Q: The target is a bacterial dinitrogenase iron-molybdenum cofactor biosynthesis domain-containing protein: MKICLPTEGKNGLSEVVHNHFGSAKYFTIYDTSLKLIEIIKNDNEHHEHGSCNPVGSISKYNIDAIMTNGMGRRAVQKLNDDGIKVYLLDGNTVNEAIKNFETNKLTELTSENACGGHGCH

The starting nanobody, numbered sequentially along its chain, is: QVQLQESGGGLVQAGGSLRLTCALSERISSIIQIGWFRQPPGKEREFVASLFDGDIYTHYTDSVKGRFTISRDNAENTLYLQMNSLKTEDTAVYYCAAYNQDIDSDDGRKLYWGQGTQVTVSS

Co-folded model of the target and the binder:
């Protein structure tokens, strides 16, 4: 299973997670079976919040899930339509977020519990 | 362009010890992830142990915790796996693997593997 985390840089498990998936400078992809990471640049990092295509820069990496601190209902639905689950990020670093995922502590975002585009993070 | 060469495998009795060595062609201090994997007979390759972010994070699969120790020597450009209290289920081909972190080039996001070294643990 491959999980994509938005990150501020390329420092691996120590790296700080980014709150908004589409605007992160990098993505850190974790393979849960092989316990491996892959780090990629977000070519779309300059898009404004809410206007980013959250799938565009990661589509070729066969991602099963992403983590985010918040995401609009329509963006969550588009990801779910592509077979990509969305989890609420918990942790300050990649390592913390991965550990919380592996212990089943993360909340899955769905179109029913995602942000409506107003008053959310 | 990371070249990896394992050594130190062999035949050992259960309860014995072996030390695996992996020599790298590039500076180990520049590798974000490096570790050991193994392929038991008739099974898929599985994770054993790894160092991330230099040696800030050390991970082990549950079956080897307390028995195996991963370490590195930056001056010798070498990764080690000390294997103590070996069991017959530890029999496998052991592979060293390193993830090149040059994310600015097409070749920089590749996982490099050694050729493997056989470890056989007899009862």
């Amino acid at each position: 299973m491959k999980i994509c985390l938005p990150t501020e840089g390329k420092n691996g498990l120590s790296e700080v997670v980014h709150n908004h998936f589409g605007s992160a400078k990098y993505f850190t992809i974790y393979d849960t079976s092989l316990k491996l990471i892959e780090i990629i640049k977000n070519d779309n990092e300059h898009h404004e919040h809410g206007s980013c295509n959250p799938v565009g820069s990661i589509s070729k990496y066969n991602i099963d899930a992403i983590m985010t601190n918040g995401m609009g209902r329509r963006a969550v639905q588009k990801l779910n339509d592509d077979g990509i689950k969305v989890y609420l990020l918990d942790g300050n670093t990649v390592n913390e977020a991965i550990k919380n995922f592996e212990t089943n502590k993360l909340t899955e975002l769905t179109s029913e519990n995602a942000c409506g585009g107003h008053g959310c993070h | 362009q990371v070249q990896l060469q394992e050594s130190g495998g062999g035949l050992v009795q259960a309860g014995g010890s072996l030390r695996l060595t992996c020599a790298l062609s590039e500076r180990i201090s520049s590798i974000i992830q490096i570790g050991w994997f193994r392929q038991p007979p008739g099974k898929e390759r599985e994770f054993v142990a790894s160092l991330f972010d230099g040696d800030i994070y050390t991970h082990y699969t549950d079956s080897v915790k307390g028995r195996f120790t991963i370490s590195r020597d930056n001056a010798e450009n070498t990764l080690y796996l000390q294997m103590n209290s070996l069991k017959t289920e530890d029999t496998a081909v052991y592979y060293c693997a390193a993830y090149n972190q040059d994310i600015d080039s097409d070749d920089g996001r590749k996982l490099y593997w050694g050729q493997g070294t056989q470890v056989t643990v007899s009862s």

A: All structures and binding effects here are computed predictions, not measurements.

Q: The first mutant is p.Phe52Tyr + p.Tyr99Phe. Phe52 in CDR2 rests on target Leu13 and Ile37, and Tyr99 in CDR3 on target Ile37 and Glu38. What is the impact on binding strength?

A: Predicted strength increases, making this the working design. Both rings keep their partners, and Tyr52 adds a hydrogen bond to the target's Lys35 backbone. That may help, though the substitutions arrive together.

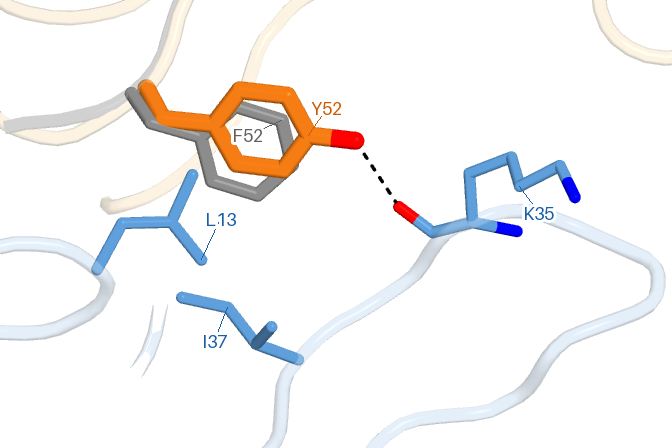
The p.Phe52Tyr substitution beside target Leu13, Lys35 and Ile37, with the old side chain gray, the new one orange and target residues blue. Each close-up shows one of several predicted models, with close polar atoms joined by dashes; the text goes by what most predictions agree on, which may be fewer bonds.

Q: Is binding enhanced by p.Tyr52Glu + p.Ile103Tyr? Tyr52 has the contacts just described, and Ile103 in CDR3 lies against target Lys10, Tyr26 and Ile39.

A: No, predicted binding is greatly diminished, and no reliable complex emerges. Glutamate may suit the hydrophobic patch poorly, or tyrosine may crowd position 103.

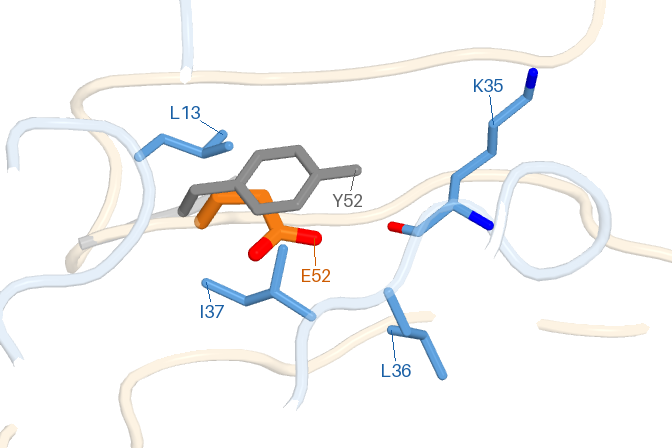
The p.Tyr52Glu substitution with target Leu13, Lys35, Leu36 and Ile37.

Q: Next is p.Tyr52Arg + p.Asp53Thr + p.Phe99Val + p.Asp104Asn. Besides the two rings, this replaces Asp53, which touches target Gly12 and hydrogen-bonds to Leu13 and Ser14, and Asp104, which forms salt bridges with target Lys10 and Lys41. Which way does binding move?

A: Sharply downward in the prediction, with no dependable placement of the binder. Losing aromatic surface and charge pairing together could explain it.

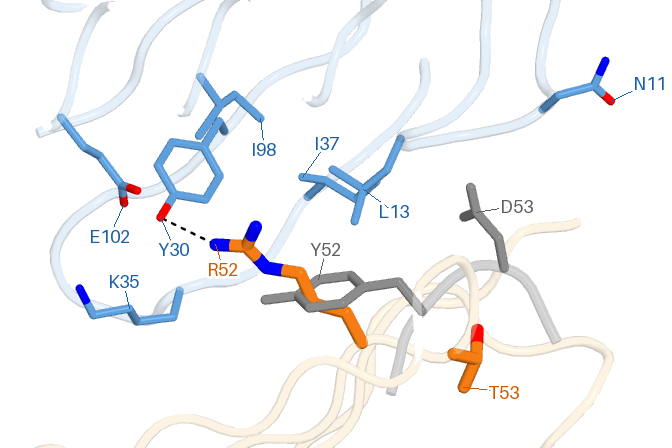
The p.Tyr52Arg and p.Asp53Thr substitutions, with target residues including Asn11, Leu13, Lys35 and Ile37.

Q: What is the impact of p.Tyr57Ile + p.Ile103Leu + p.Asp104Trp + p.Leu111Lys? Tyr57 in CDR2 meets target Leu13, Ser14 and Asn95. Ile103 and Asp104 sit by target Lys10, while Leu111 grazes target Leu36.

A: Predicted strength drops steeply, and the binding arrangement is uncertain. Tryptophan cannot replace aspartate's salt bridges, but any of these substitutions could contribute.

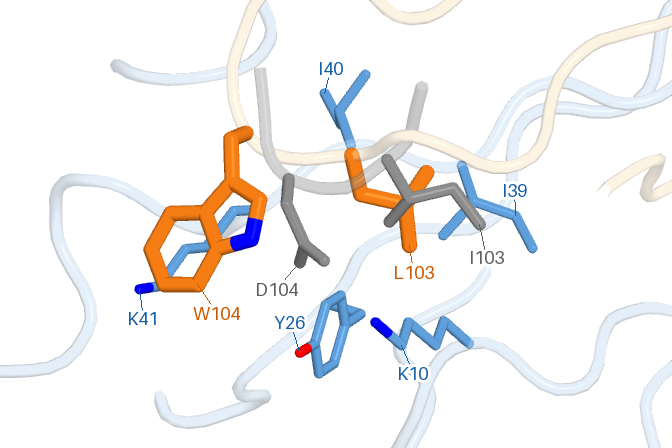
The p.Ile103Leu and p.Asp104Trp substitutions near target Lys10, Tyr26, Ile39 and Lys41.

Q: Does p.Phe99Tyr enhance binding? It restores the original ring where Phe99 touches target Ile37 and Glu38.

A: No, predicted binding is essentially unaltered, so Phe99 stays. Tyr99 retains target Glu38 and hydrogen-bonds to the Ile39 backbone, while the binder's Gln101 loses those same contacts. Since either ring serves, the earlier gain probably comes from Tyr52.

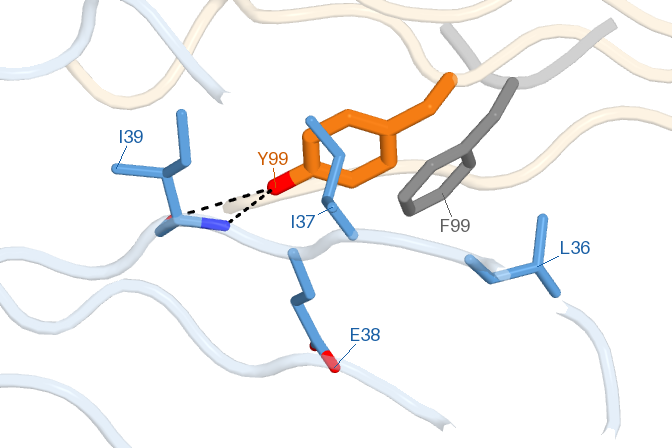
The p.Phe99Tyr substitution beside target Leu36, Ile37, Glu38 and Ile39.

Q: In what direction, if any, does p.Ile103Gln move binding? The isoleucine leans on target Lys10, Tyr26 and Ile39.

A: Predicted binding stays put, and so does the working design. Gln103 keeps only target Lys10, but the binder's Ile32 picks up target Asn11 and Gly12, perhaps compensating.

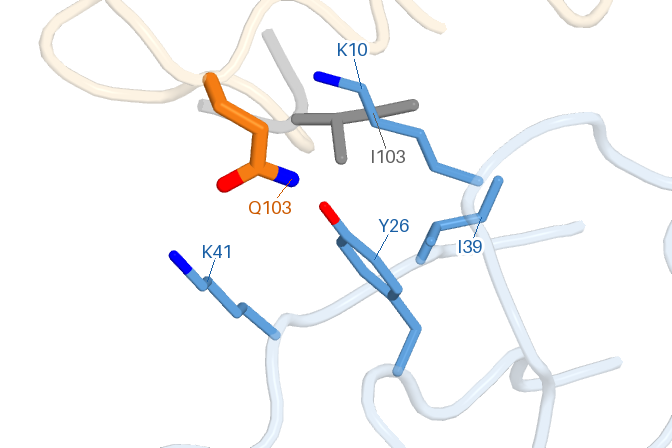
The p.Ile103Gln substitution with target Lys10, Tyr26, Ile39 and Lys41.

Q: What does p.Asp53Gly + p.Arg109Pro do to binding strength? Asp53 bonds to the target loop at Leu13 and Ser14, and Arg109 in CDR3 forms a salt bridge with target Glu38.

A: Predicted strength is about the same, and neither substitution is kept. Gly53 has no lasting contact, Pro109 rests against target Glu38, and Tyr52 reaches target Gly12 while losing its Lys35 bond. The lost polar interactions appear dispensable in this combination.

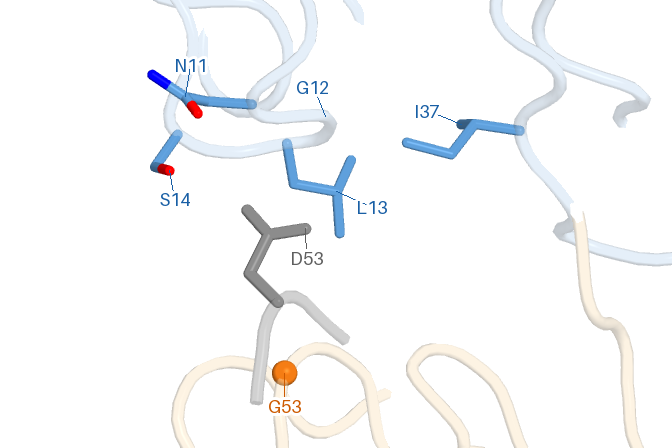
The p.Asp53Gly substitution near target Asn11, Gly12, Leu13 and Ser14.

Q: Is binding enhanced by p.Asp55Gly + p.His59Tyr + p.Ile103Val + p.Asp106Pro? His59 in CDR2 only brushes target Leu13 and Asn95, Ile103 meets target Lys10, Tyr26 and Ile39, and neither aspartate has a steady partner.

A: Yes, predicted binding is enhanced, and this becomes the working design. Tyr59 settles against target Leu13 and hydrogen-bonds to Asn95. Val103 keeps isoleucine's partners and adds target Ile40 and Lys41. Gly55 and Pro106 remain out of contact. A closer fit may explain the gain, but no substitution is isolated.

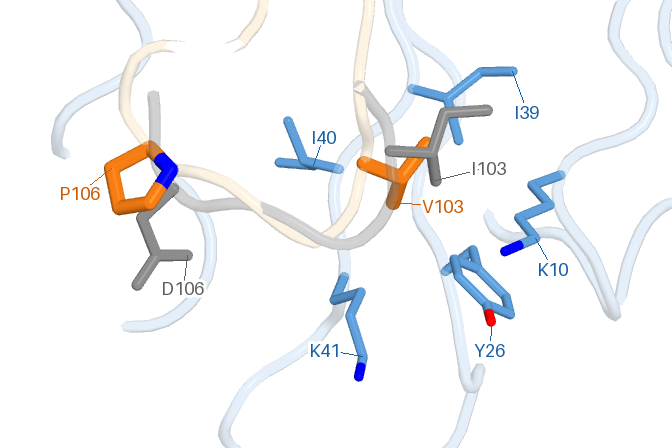
The p.Ile103Val and p.Asp106Pro substitutions, with target Lys10, Tyr26, Ile39, Ile40 and Lys41.

Q: Which way does p.Asp53Ser + p.Gln101Trp move binding? Asp53 still holds target Leu13 and Ser14, and Gln101 in CDR3 hydrogen-bonds to the target backbone at Ile37 and Ile39.

A: Far downward in the prediction, leaving no trustworthy complex. Because glycine is tolerated at 53 in another combination, bulky tryptophan against the target strand is the likelier cause, though it is not tested alone.

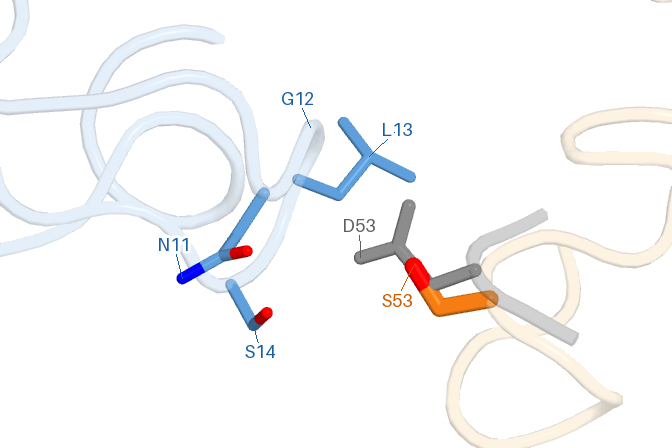
The p.Asp53Ser substitution near target Asn11, Gly12, Leu13 and Ser14.

Q: What is the impact of p.Tyr52Asp + p.Ile56Val + p.Phe99Met + p.Arg109Lys? Tyr52 covers target Leu13, Lys35 and Ile37, while Ile56 has no regular partner. Phe99 lies along target Leu36 to Glu38, and Arg109 meets target Glu38 and Ile40.

A: Predicted strength decreases greatly, without a credible binding arrangement. Again a charge replaces the ring at 52, a suggestive pattern, although other substitutions always accompany it.

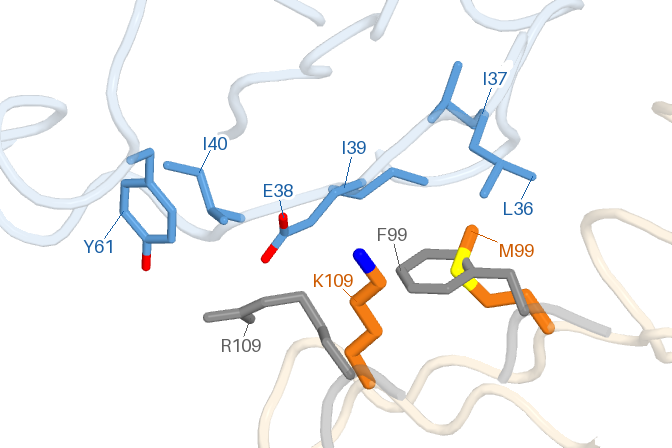
The p.Arg109Lys and p.Phe99Met substitutions beside target Leu36 to Ile40 and Tyr61.

Q: Does p.Ser50Gly enhance binding? Ser50 in CDR2 makes no consistent target contact.

A: Yes, predicted binding is enhanced, and Gly50 joins the working design. It makes no contact either. The binder's Gln33 shifts from target Lys35 and Leu36 toward Ile37, and Phe99 leaves Ile37. These changes do not explain the gain, though a smaller residue might let neighbours settle.

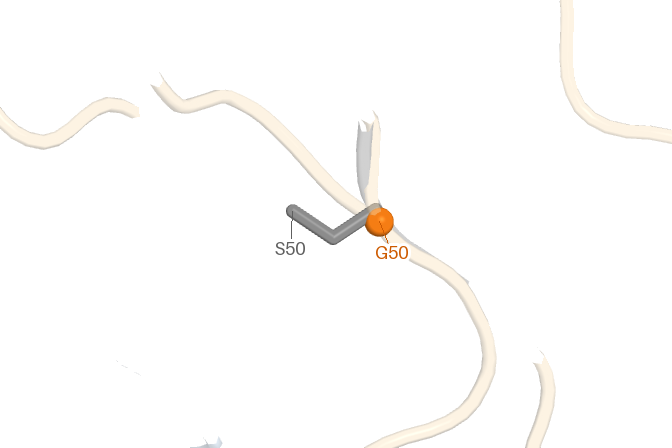
The p.Ser50Gly substitution, with no target residue near enough to draw.

Q: In what direction, if any, does p.Gly54Asp move binding? This CDR2 glycine also lacks a steady target partner.

A: Downward, by the prediction, so Gly54 stays. Asp54 finds no partner, and contacts elsewhere change little. The loop may need glycine's flexibility or dislike another negative charge beside Asp53.

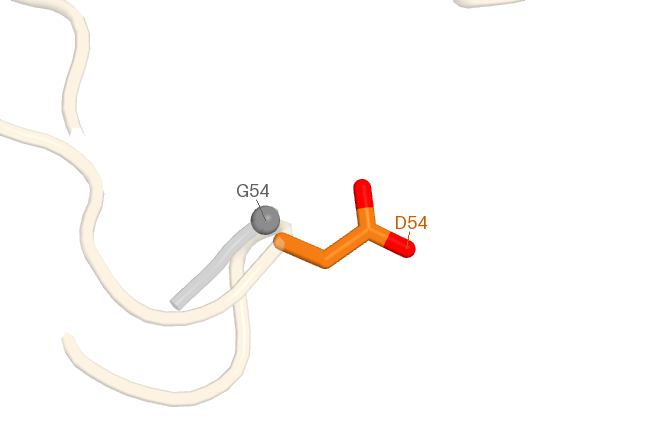
The p.Gly54Asp substitution, with no target residue near enough to draw.

Q: How does p.Asp53Tyr affect binding strength? Asp53 nestles against target Gly12 and Leu13, hydrogen-bonding to the Leu13 backbone and to Ser14.

A: Predicted strength falls sharply. Tyr53 touches only target Leu13, while Tyr52 loses target Ile37 and Tyr57 loses target Ser14. Glycine also gives up the hydrogen bonds without such a penalty, albeit alongside Pro109, so the ring's bulk is probably the problem.

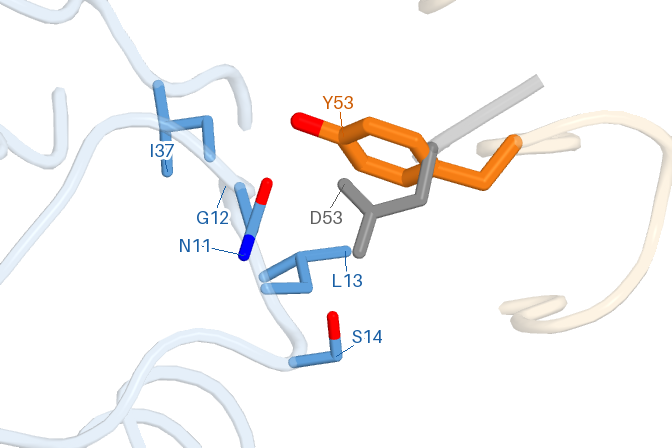
The p.Asp53Tyr substitution with target Asn11, Gly12, Leu13, Ser14 and Ile37.

Q: Is binding enhanced by p.Ser29Pro + p.Ile32Thr? Neither CDR1 residue consistently touches the target in the working design.

A: No, predicted binding is essentially unaltered, and the pair is not kept. Both new residues stay out of contact too, which probably accounts for the tolerance.

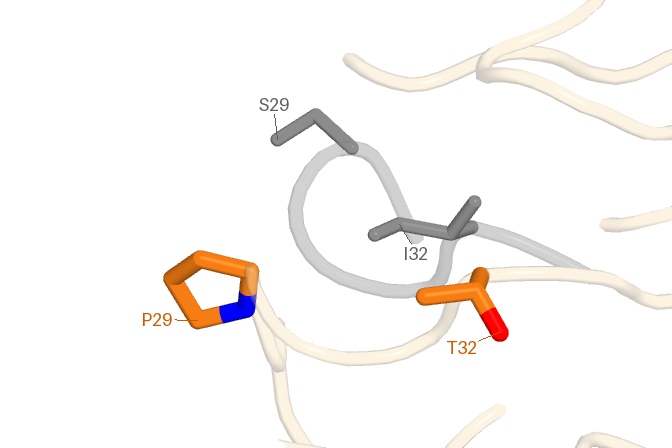
The p.Ser29Pro and p.Ile32Thr substitutions, with the old binder overlaid on the new pose and no target residue near enough to draw.

Q: Where does p.Tyr57Gln + p.Tyr59Trp + p.Phe99Met + p.Leu111Lys move binding? Both tyrosines touch target Leu13 and Asn95, with Tyr57 also reaching Ser14 and Tyr59 reaching Lys99. Phe99 meets target Leu36 and Glu38, and Leu111 skims target Leu34 and Leu36.

A: Predicted binding stays put, leaving the working design unchanged. Gln57 hydrogen-bonds to target Ser14 and Asn95, and Trp59 extends to target Tyr30, Lys35 and Ile98. Met99 keeps phenylalanine's partners and Lys111 touches target Leu36, but Arg109 loses its salt bridge. Gains and losses may cancel.

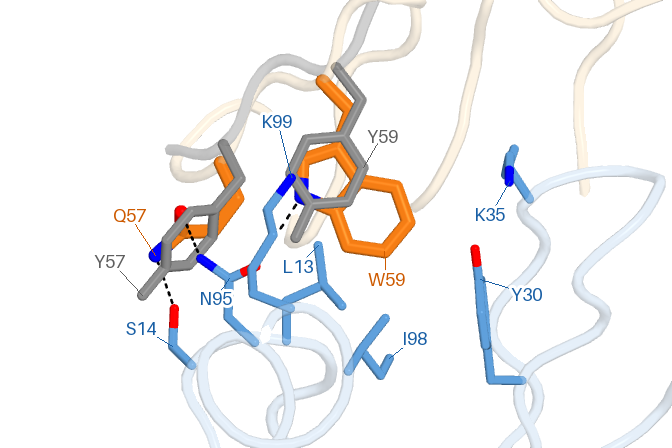
The p.Tyr59Trp and p.Tyr57Gln substitutions, with target residues including Leu13, Ser14, Tyr30, Asn95 and Ile98.

Q: Which design is best overall?

A: The one carrying p.Ser50Gly + p.Phe52Tyr + p.Asp55Gly + p.His59Tyr + p.Tyr99Phe + p.Ile103Val + p.Asp106Pro. Its predicted binding is far better than the start's, with moderate confidence in the modelled interface.

Its sequence is: QVQLQESGGGLVQAGGSLRLTCALSERISSIIQIGWFRQPPGKEREFVAGLYDGGIYTYYTDSVKGRFTISRDNAENTLYLQMNSLKTEDTAVYYCAAFNQDVDSPDGRKLYWGQGTQVTVSS

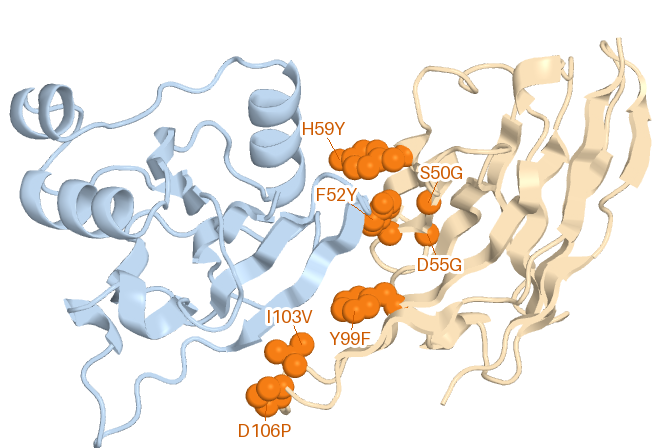
The final complex, with the target pale blue, the binder pale orange and side chains differing from the start as orange spheres.

Q: What does this target want from a binder?

A: The predictions favor aromatic cover around target Leu13 and Ile37, with hydrogen bonds at the edges: binder Tyr52 to the target's Lys35 backbone, and Tyr59 to target Asn95. Along the target strand, binder Gln33 and Gln101 bond to the backbone, while position 99 accepts phenylalanine, tyrosine or, in combination, methionine. Binder Val103 fits by target Tyr26 and Ile39, though that position also tolerates glutamine. Binder Asp104 and Arg109 complement target Lys41 and Glu38, but the arginine's salt bridge appears optional.

The predictions also favor glycine at binder positions 50 and 54 and a compact residue at 53. They argue against tyrosine at 53 and aspartate at 54 and, less certainly because only combinations test them, against a charge at 52 or tryptophan at 101 or 104.